Reading an antibody interface on ribosomal protein eS24

The binder covers a patch of strands and adjoining loops on the archaeal small ribosomal subunit protein eS24, where hydrophobic side chains lie among acidic and basic ones. It is an antibody Fv, numbered sequentially along each chain. Every structure and outcome here is computed, and none is measured.

Target: MNVDIISEEENPMLHRTDIRFETVHDEATPSRLSVRDSLAAKLDKASEEVVVHELNTKFGMRKTIGYAKVYDSAGDALDVEQDHMLERNKIGDDDA

Starting design: VH: EVKLHQSGAELVNPGASVKISCKAPGYTSTSNDREWVKQRPGHGLEWIGEIFPEIGITNYNEKFKDKATFTADTSSNTAYMQLSSLTSDDSAVYYCAKEWMTYWGQGTTVTVSS VL: DIELTQSPSSMYASLGERVTITCKASQDIGKNFNWFQQKPGKSPKTLIYHTDWLTDGVPSRFSGSGSGQDYSLIISSLEFEDMGIYYCLQQWGLPETFGGGTKLELK

Computed backbone of the complex, before any changes:
Amino acid sequence: MNVDIISEEENPMLHRTDIRFETVHDEATPSRLSVRDSLAAKLDKASEEVVVHELNTKFGMRKTIGYAKVYDSAGDALDVEQDHMLERNKIGDDDA
Amino acid sequence: EVKLHQSGAELVNPGASVKISCKAPGYTSTSNDREWVKQRPGHGLEWIGEIFPEIGITNYNEKFKDKATFTADTSSNTAYMQLSSLTSDDSAVYYCAKEWMTYWGQGTTVTVSS
Amino acid sequence: DIELTQSPSSMYASLGERVTITCKASQDIGKNFNWFQQKPGKSPKTLIYHTDWLTDGVPSRFSGSGSGQDYSLIISSLEFEDMGIYYCLQQWGLPETFGGGTKLELK
């Protein structure tokens, strides 16, 4: 899946970069984790360093716009993100 | 500043066709998606449709499905809209846009003479 | 088609005034909602996309909000260069549709 970056905003205090992006897909709306993994690959990051916050698909179309926070490390994400967001992105405790 | 580059103004006879080009600079996103918009003098904006060349999908506003035809040349980052069977109602400024319309072309004025 | 009812159709405002322009959709729509400014003889300029995301280079006095059917563009302190026509757009459903516009003039 190809993901195109619309804008980037660095936040050095939180050890992250905030990303607005879009993706075009000829199948159903991609999953949050599929988008996370594609962003990580494009940005040369580990998947656990990428937290997808929003995904909004155009109705009846194969285009999605989204918002993600890309951390310097998975530890930085664990320090900043709320528990429900970490759970949605499968970051942290995988031994449940 | 990123801007899309459209072909120049057209003065055409009724019943003719016109083809408008829309080129994105090479440093923009790799997406070749384009949206097309019509604006008549003193009127609002109308969405004509969009093209997604990489997945082979085109969506036309039903109002324009027999008027507009979209094509693209992905190697040159250029999209095209052909308007056929022109009438005075087709006299307008036509815009292209991309990336959820965060980038716009400068517009192409089409004038259909009598 | 999803209709967007934009209000007001025109207005006068003073420099430094807070300006609110509204757009009501004919059905619930998502966050794929934009606000444009257009000056005479120019192409539209996107101010806000995705309901409340400010486009790069747009002054922070502009903001957007909304959900469901009700969307607003807010100019916190009107400046002279803010004169023009403002349009809303939904990109949630097909066809995409625009509001009728709001002409903003100095009082």

Each mutant is built on the working design, the best so far, and compared with it.

Would heavy-chain Glu99 to Ala, with light-chain Trp92 to Gly, make the binder better? Result: probably, yes, and both replacements enter the working design. In CDR-H3, Glu99 grazes target Ile6, Glu22 and Lys63, while Ala grazes only Glu22. In CDR-L3, position 92 loses its backbone hydrogen bond with target Phe59. Elsewhere, heavy-chain Glu35 gains a salt bridge to target Lys63. Removing an acid near Glu22 may ease repulsion, but neither replacement can be credited separately.

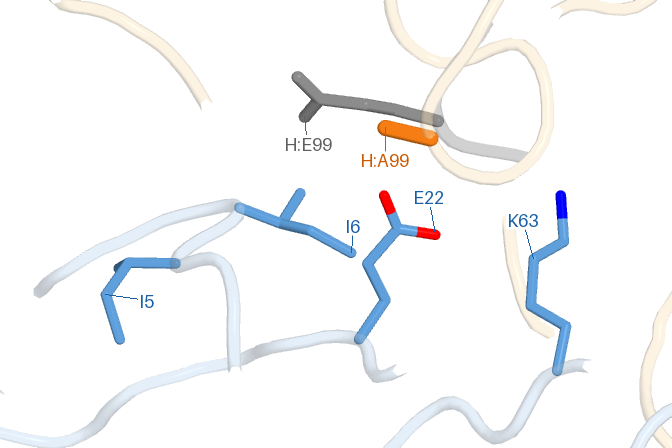
Heavy-chain Glu99 to Ala near target Ile6, Glu22 and Lys63, with the old side chain gray, the new one orange and target residues blue. Each close-up shows one of several predicted models, with close polar atoms joined by dashes; the discussion ignores those that don't recur across predictions.

What does heavy-chain Phe52 to Leu do to affinity? Result: it leaves predicted affinity about unchanged, so Phe stays. This CDR-H2 ring rests against target Val24, Arg62 and Lys63, whereas Leu only brushes Val24, Met61 and Lys63. New packing on target Met61 by other binder residues may compensate.

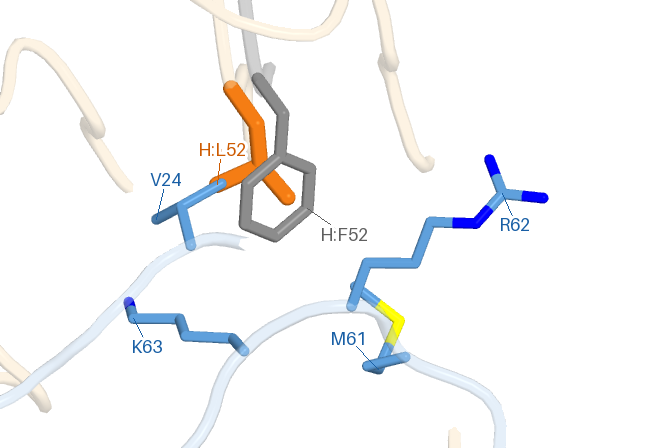
Heavy-chain Phe52 to Leu beside target Val24, Met61, Arg62 and Lys63.

Does heavy-chain Thr30 to His make the binder less effective? Result: no, it is predicted to be about equally effective, and Thr is kept. In CDR-H1, Thr30 hydrogen-bonds to target Asp4 through both side chain and backbone, while His hardly reaches it. Those bonds appear dispensable, perhaps because water can take their place.

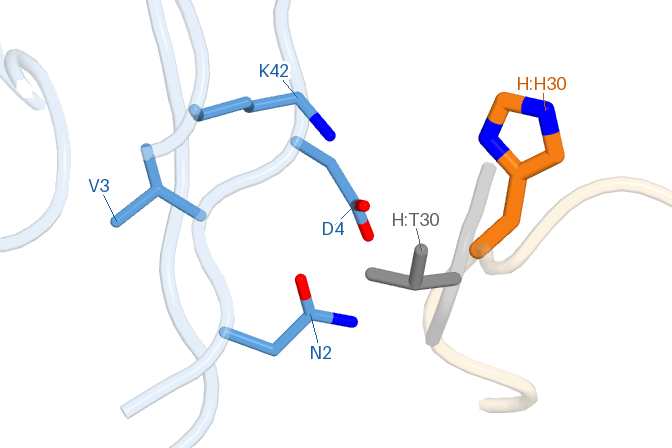
Heavy-chain Thr30 to His near target Asn2 and Asp4.

Is the heavy-chain Thr102 to Pro mutant a stronger binder or a weaker one? Result: a weaker one in the model, so it is set aside. Either residue only skims target Ile6, but elsewhere heavy-chain Phe52 leaves target Arg62 and light-chain Glu96 stops packing on target Lys58. Proline restricts the backbone and may reshape CDR-H3.

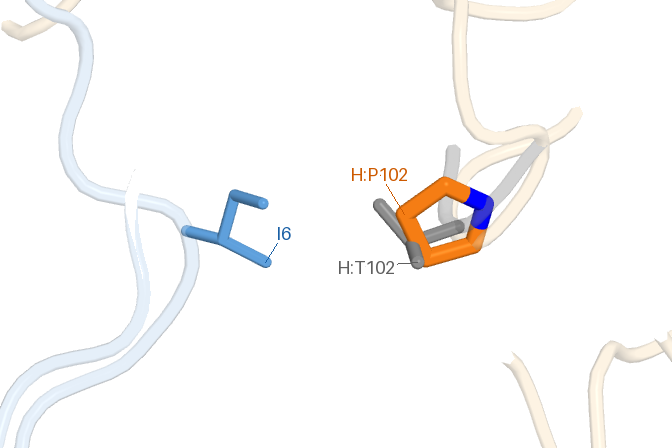
Heavy-chain Thr102 to Pro beside target Ile6.

How would you categorise heavy-chain Thr102 to Arg with light-chain Tyr49 to Ser? Result: predicted to be affinity-reducing, and neither is kept. Arg improves on Thr's faint contact, packing on target Ile6 and forming a salt bridge with Glu22. However, framework Tyr49 covers target Ile6 and Ile65, and Ser makes no lasting contact. Losing that hydrophobic cover may outweigh the salt bridge, though Arg could also be at fault.

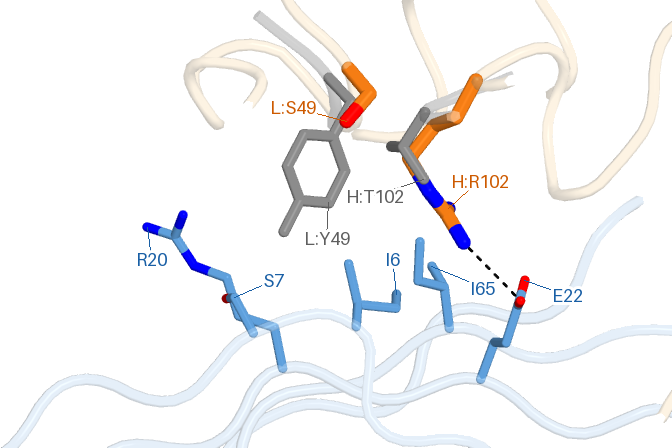
Heavy-chain Thr102 to Arg and light-chain Tyr49 to Ser around target Ile6, Glu22 and Ile65.

Would heavy-chain Phe52 to Val, with heavy-chain Tyr103 to Gln, improve the binder? Result: probably not; it looks about unchanged, and the working design stands. Val keeps target Val24 and trades Arg62 and Lys63 for Met61. Gln gives up Tyr103's marginal contact with target Ile6. Position 52 again seems to accept a smaller hydrophobic residue in this setting.

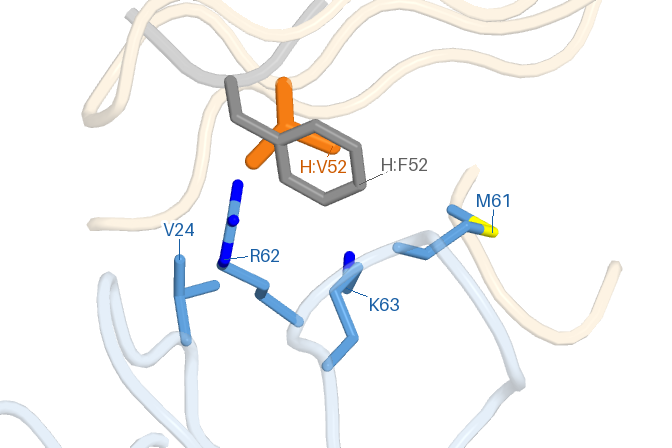
Heavy-chain Phe52 to Val among target Val24, Met61, Arg62 and Lys63.

What does heavy-chain Trp100 to Tyr do to affinity? Result: it raises predicted affinity, and Tyr is carried forward. In CDR-H3, Trp lies against target Glu22, Lys58, Lys63, Thr64 and Ile65, hydrogen-bonding to Glu22. Tyr keeps most of that packing and bonds instead to the backbone of Ile65. A smaller ring with a polar tip may fit this partly charged surface better.

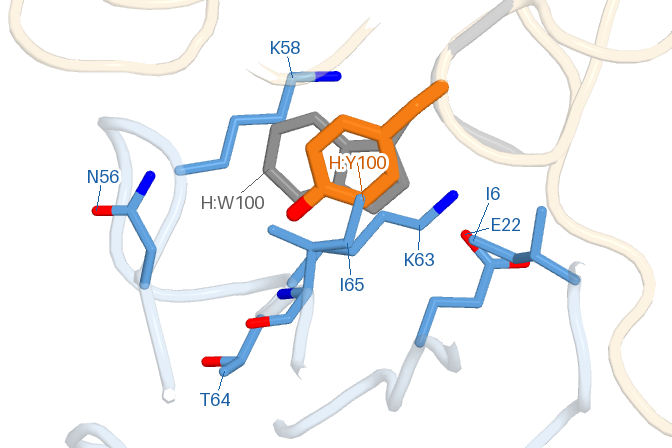
Heavy-chain Trp100 to Tyr amid target Glu22, Lys58, Lys63 and Ile65.

Do heavy-chain Asp33 to Gly and heavy-chain Ala99 to Asp together make the binder less effective? Result: yes, far less effective by prediction, and both are discarded. Beforehand, CDR-H1 Asp33 forms a salt bridge with target Lys63 despite lying near Glu22, and Ala99 sits lightly by Ile6, Glu22 and Lys63. The mutant cannot be placed reliably on the target, so its contacts are unknown. Losing the bridge and returning an acid to position 99 are both plausible causes.

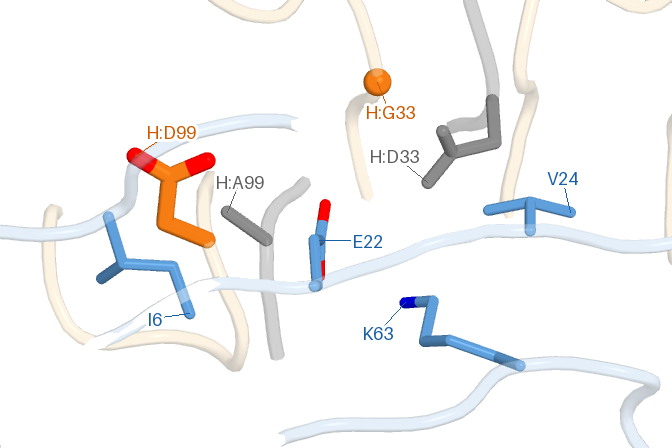
Heavy-chain Ala99 to Asp and Asp33 to Gly, with target Ile6, Glu22, Val24 and Lys63.

Does heavy-chain Ala99 to Val give a stronger binder or a weaker one? Result: a stronger one in the model, and Val joins the working design. Ala's light touches disappear and Val makes no consistent target contact, so direct contacts do not explain the gain. Val may support the loop from within. Elsewhere, heavy-chain Ser31 gains a hydrogen bond to target Asn2, and heavy-chain Thr30 trades its bonds to target Asp4 for packing.

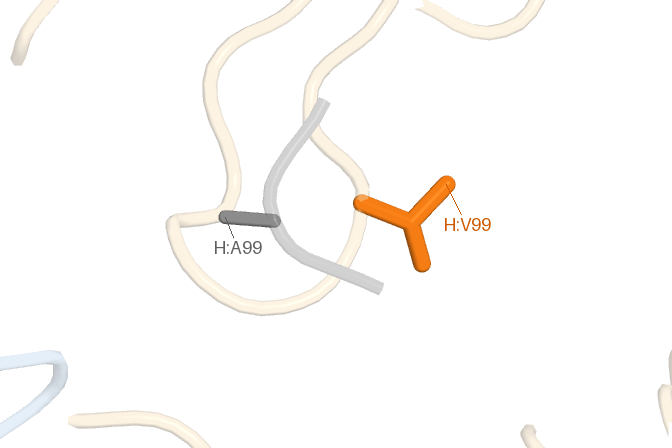
Heavy-chain Ala99 to Val, with the old binder laid onto the new pose and no target residue close enough to draw.

Where does heavy-chain Glu54 to Ser fall: enhancing, reducing or neutral? Result: predicted to be affinity-reducing, so Glu remains. This CDR-H2 acid has no stable target contact, and Ser merely grazes target Val24. The cost may be indirect, since heavy-chain Ser31, Asp33 and Met101 lose contacts with target Asn2, Val24 and Ile5, respectively.

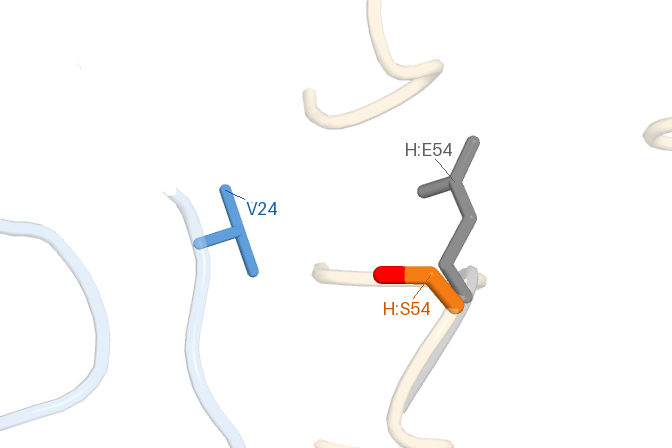
Heavy-chain Glu54 to Ser near target Val24.

Would heavy-chain Asn32 to Leu make the binder better? Result: probably not; it looks much the same, and Asn stays. Neither side chain at this CDR-H1 position engages the target steadily. Heavy-chain Met101 slips off target Ile5 at no evident cost.

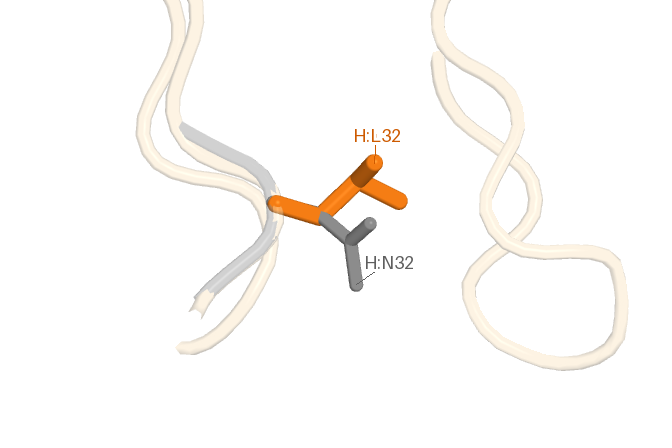
Heavy-chain Asn32 to Leu, with no target residue close enough to draw.

What do heavy-chain Ile55 to Leu and heavy-chain Tyr100 to Phe do to affinity? Result: they lower predicted affinity sharply, and neither is adopted. In CDR-H2, Leu keeps Ile55's contacts with target His25, Asp26 and Arg62 but loses Val24. Tyr100, now resting on target Ile6, Lys63 and Ile65, gives way to a ring that leaves Ile6 and adds Glu22, Lys58 and Thr64. This mutant alone cannot apportion the loss.

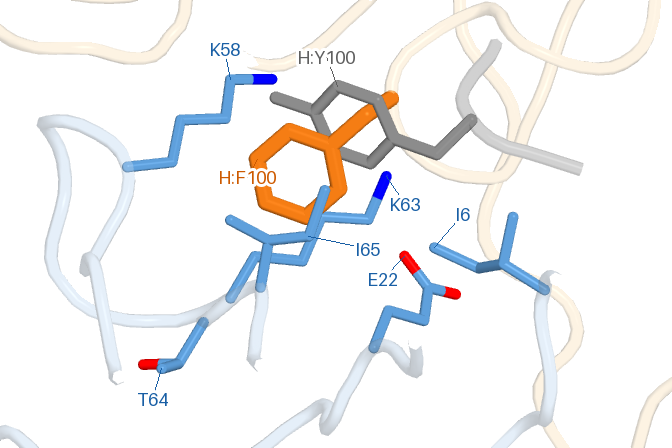
Heavy-chain Tyr100 to Phe among target Ile6, Glu22, Lys58, Lys63 and Ile65.

Does light-chain Gln91 to Asn make the binder less effective? Result: yes, it is expected to be less effective, so Gln is retained. Both amides pack against target Lys58 from CDR-L3. The shorter one may unsettle its neighbours, as light-chain Asn32 loses a hydrogen bond to the target Thr57 backbone and light-chain His50 stops packing on target Glu54.

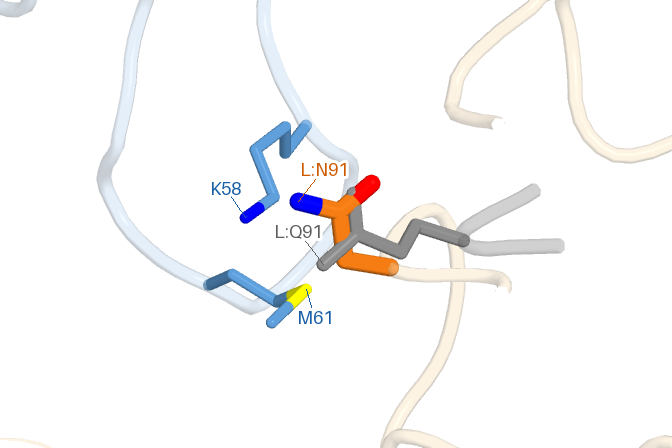
Light-chain Gln91 to Asn near target Lys58 and Met61.

Is heavy-chain Tyr100 to Phe, by itself, a stronger binder or a weaker one? Result: a far weaker one in the model, so Tyr stays. Phe again leaves target Ile6 and lies against Glu22, Lys58, Lys63, Thr64 and Ile65. Both Trp and Tyr can donate a hydrogen bond, whereas Phe cannot, which may matter among these charges. The exact reason is uncertain, because Tyr's earlier bond to Ile65 is not evident in the current working design.

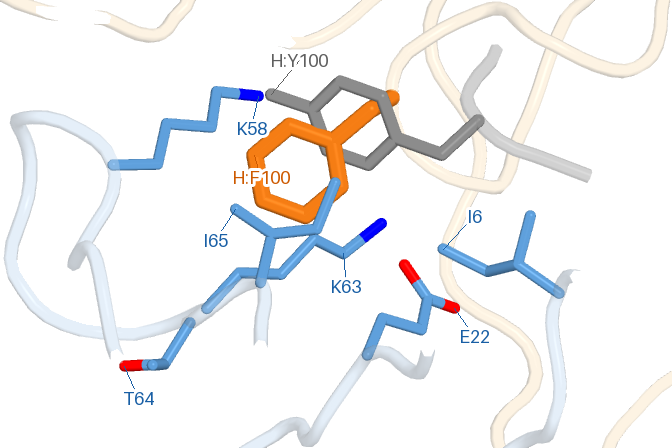
Heavy-chain Tyr100 to Phe beside target Ile6, Glu22, Lys63 and Ile65.

How would you categorise heavy-chain Asn32 to Leu with heavy-chain Phe52 to Leu? Result: predicted to be affinity-reducing, and the pair is dropped. Position 32 still stays off the target, while Leu52 keeps target Val24 but loses Arg62 and Lys63. Each replacement looked neutral alone, although Leu52 was tried in an earlier design. Either the combination or the changed surroundings may account for the difference.

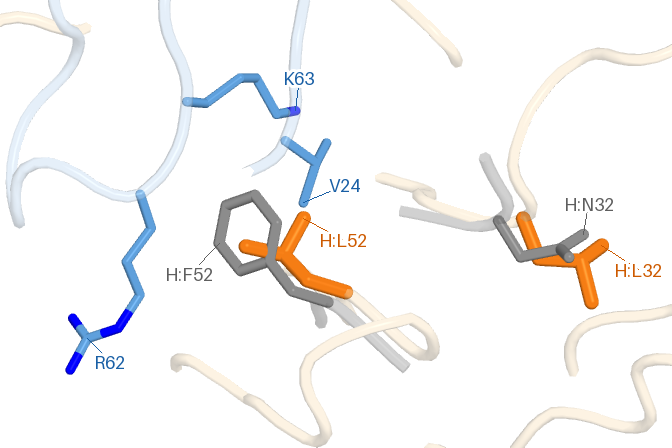
Heavy-chain Phe52 to Leu and Asn32 to Leu, with target Val24, Arg62 and Lys63.

Would heavy-chain Ile55 to Leu alone improve the binder? Result: probably not; it looks worse, and Ile is kept. Both side chains reach target Val24, His25, Asp26 and Arg62, yet heavy-chain Ser31 loses target Asn2 and heavy-chain Asp33 loses Val24. The different branching may shift the neighbouring loop.

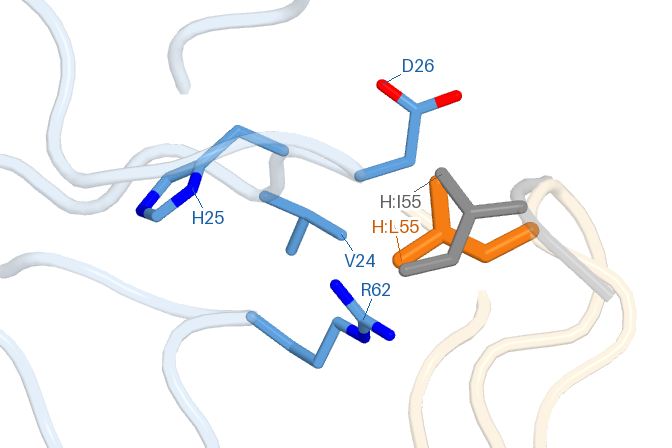
Heavy-chain Ile55 to Leu against target Val24, His25, Asp26 and Arg62.

The best design overall carries heavy-chain Val99, heavy-chain Tyr100 and light-chain Gly92. It is predicted to bind far better than the start, with moderate confidence in the modelled interface.

Final design: VH: EVKLHQSGAELVNPGASVKISCKAPGYTSTSNDREWVKQRPGHGLEWIGEIFPEIGITNYNEKFKDKATFTADTSSNTAYMQLSSLTSDDSAVYYCAKVYMTYWGQGTTVTVSS VL: DIELTQSPSSMYASLGERVTITCKASQDIGKNFNWFQQKPGKSPKTLIYHTDWLTDGVPSRFSGSGSGQDYSLIISSLEFEDMGIYYCLQQGGLPETFGGGTKLELK

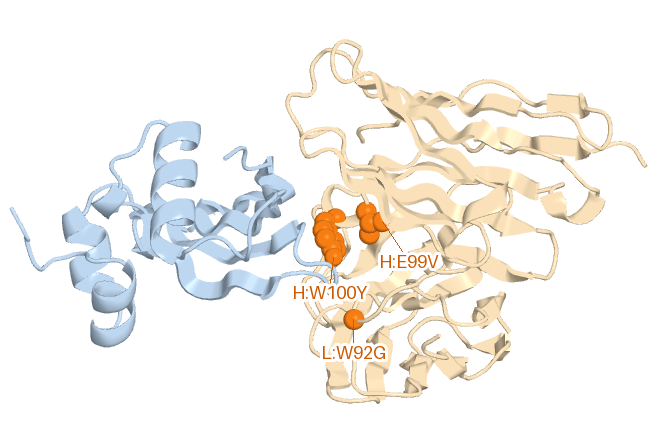
The whole final complex, with the target pale blue, the binder pale orange and side chains that differ from the start as orange spheres.

For this target, the predictions favor an aromatic ring with a polar group, preferably Tyr, at heavy-chain 100, against target Ile6, Lys63 and Ile65. Light-chain Tyr49 and Trp53 extend the aromatic cover over Ile65. Target Val24 and Arg62 suit hydrophobic partners, with Ile preferred at heavy-chain 55 and Phe the safest choice at 52. In the model, acids at heavy-chain 33, 35 and 50 and light-chain 96 meet target Lys63 and Lys58, while heavy-chain Lys98 meets target Asp4 and Glu22.

The predictions also favor supporting residues: a small nonpolar side chain, best Val, at heavy-chain 99, Glu at heavy-chain 54 and Gln at light-chain 91. They disfavor Phe at heavy-chain 100 most clearly, and also Pro at heavy-chain 102. An acid at heavy-chain 99, or loss of heavy-chain Asp33 or light-chain Tyr49, looks risky too, although that evidence comes only from paired replacements.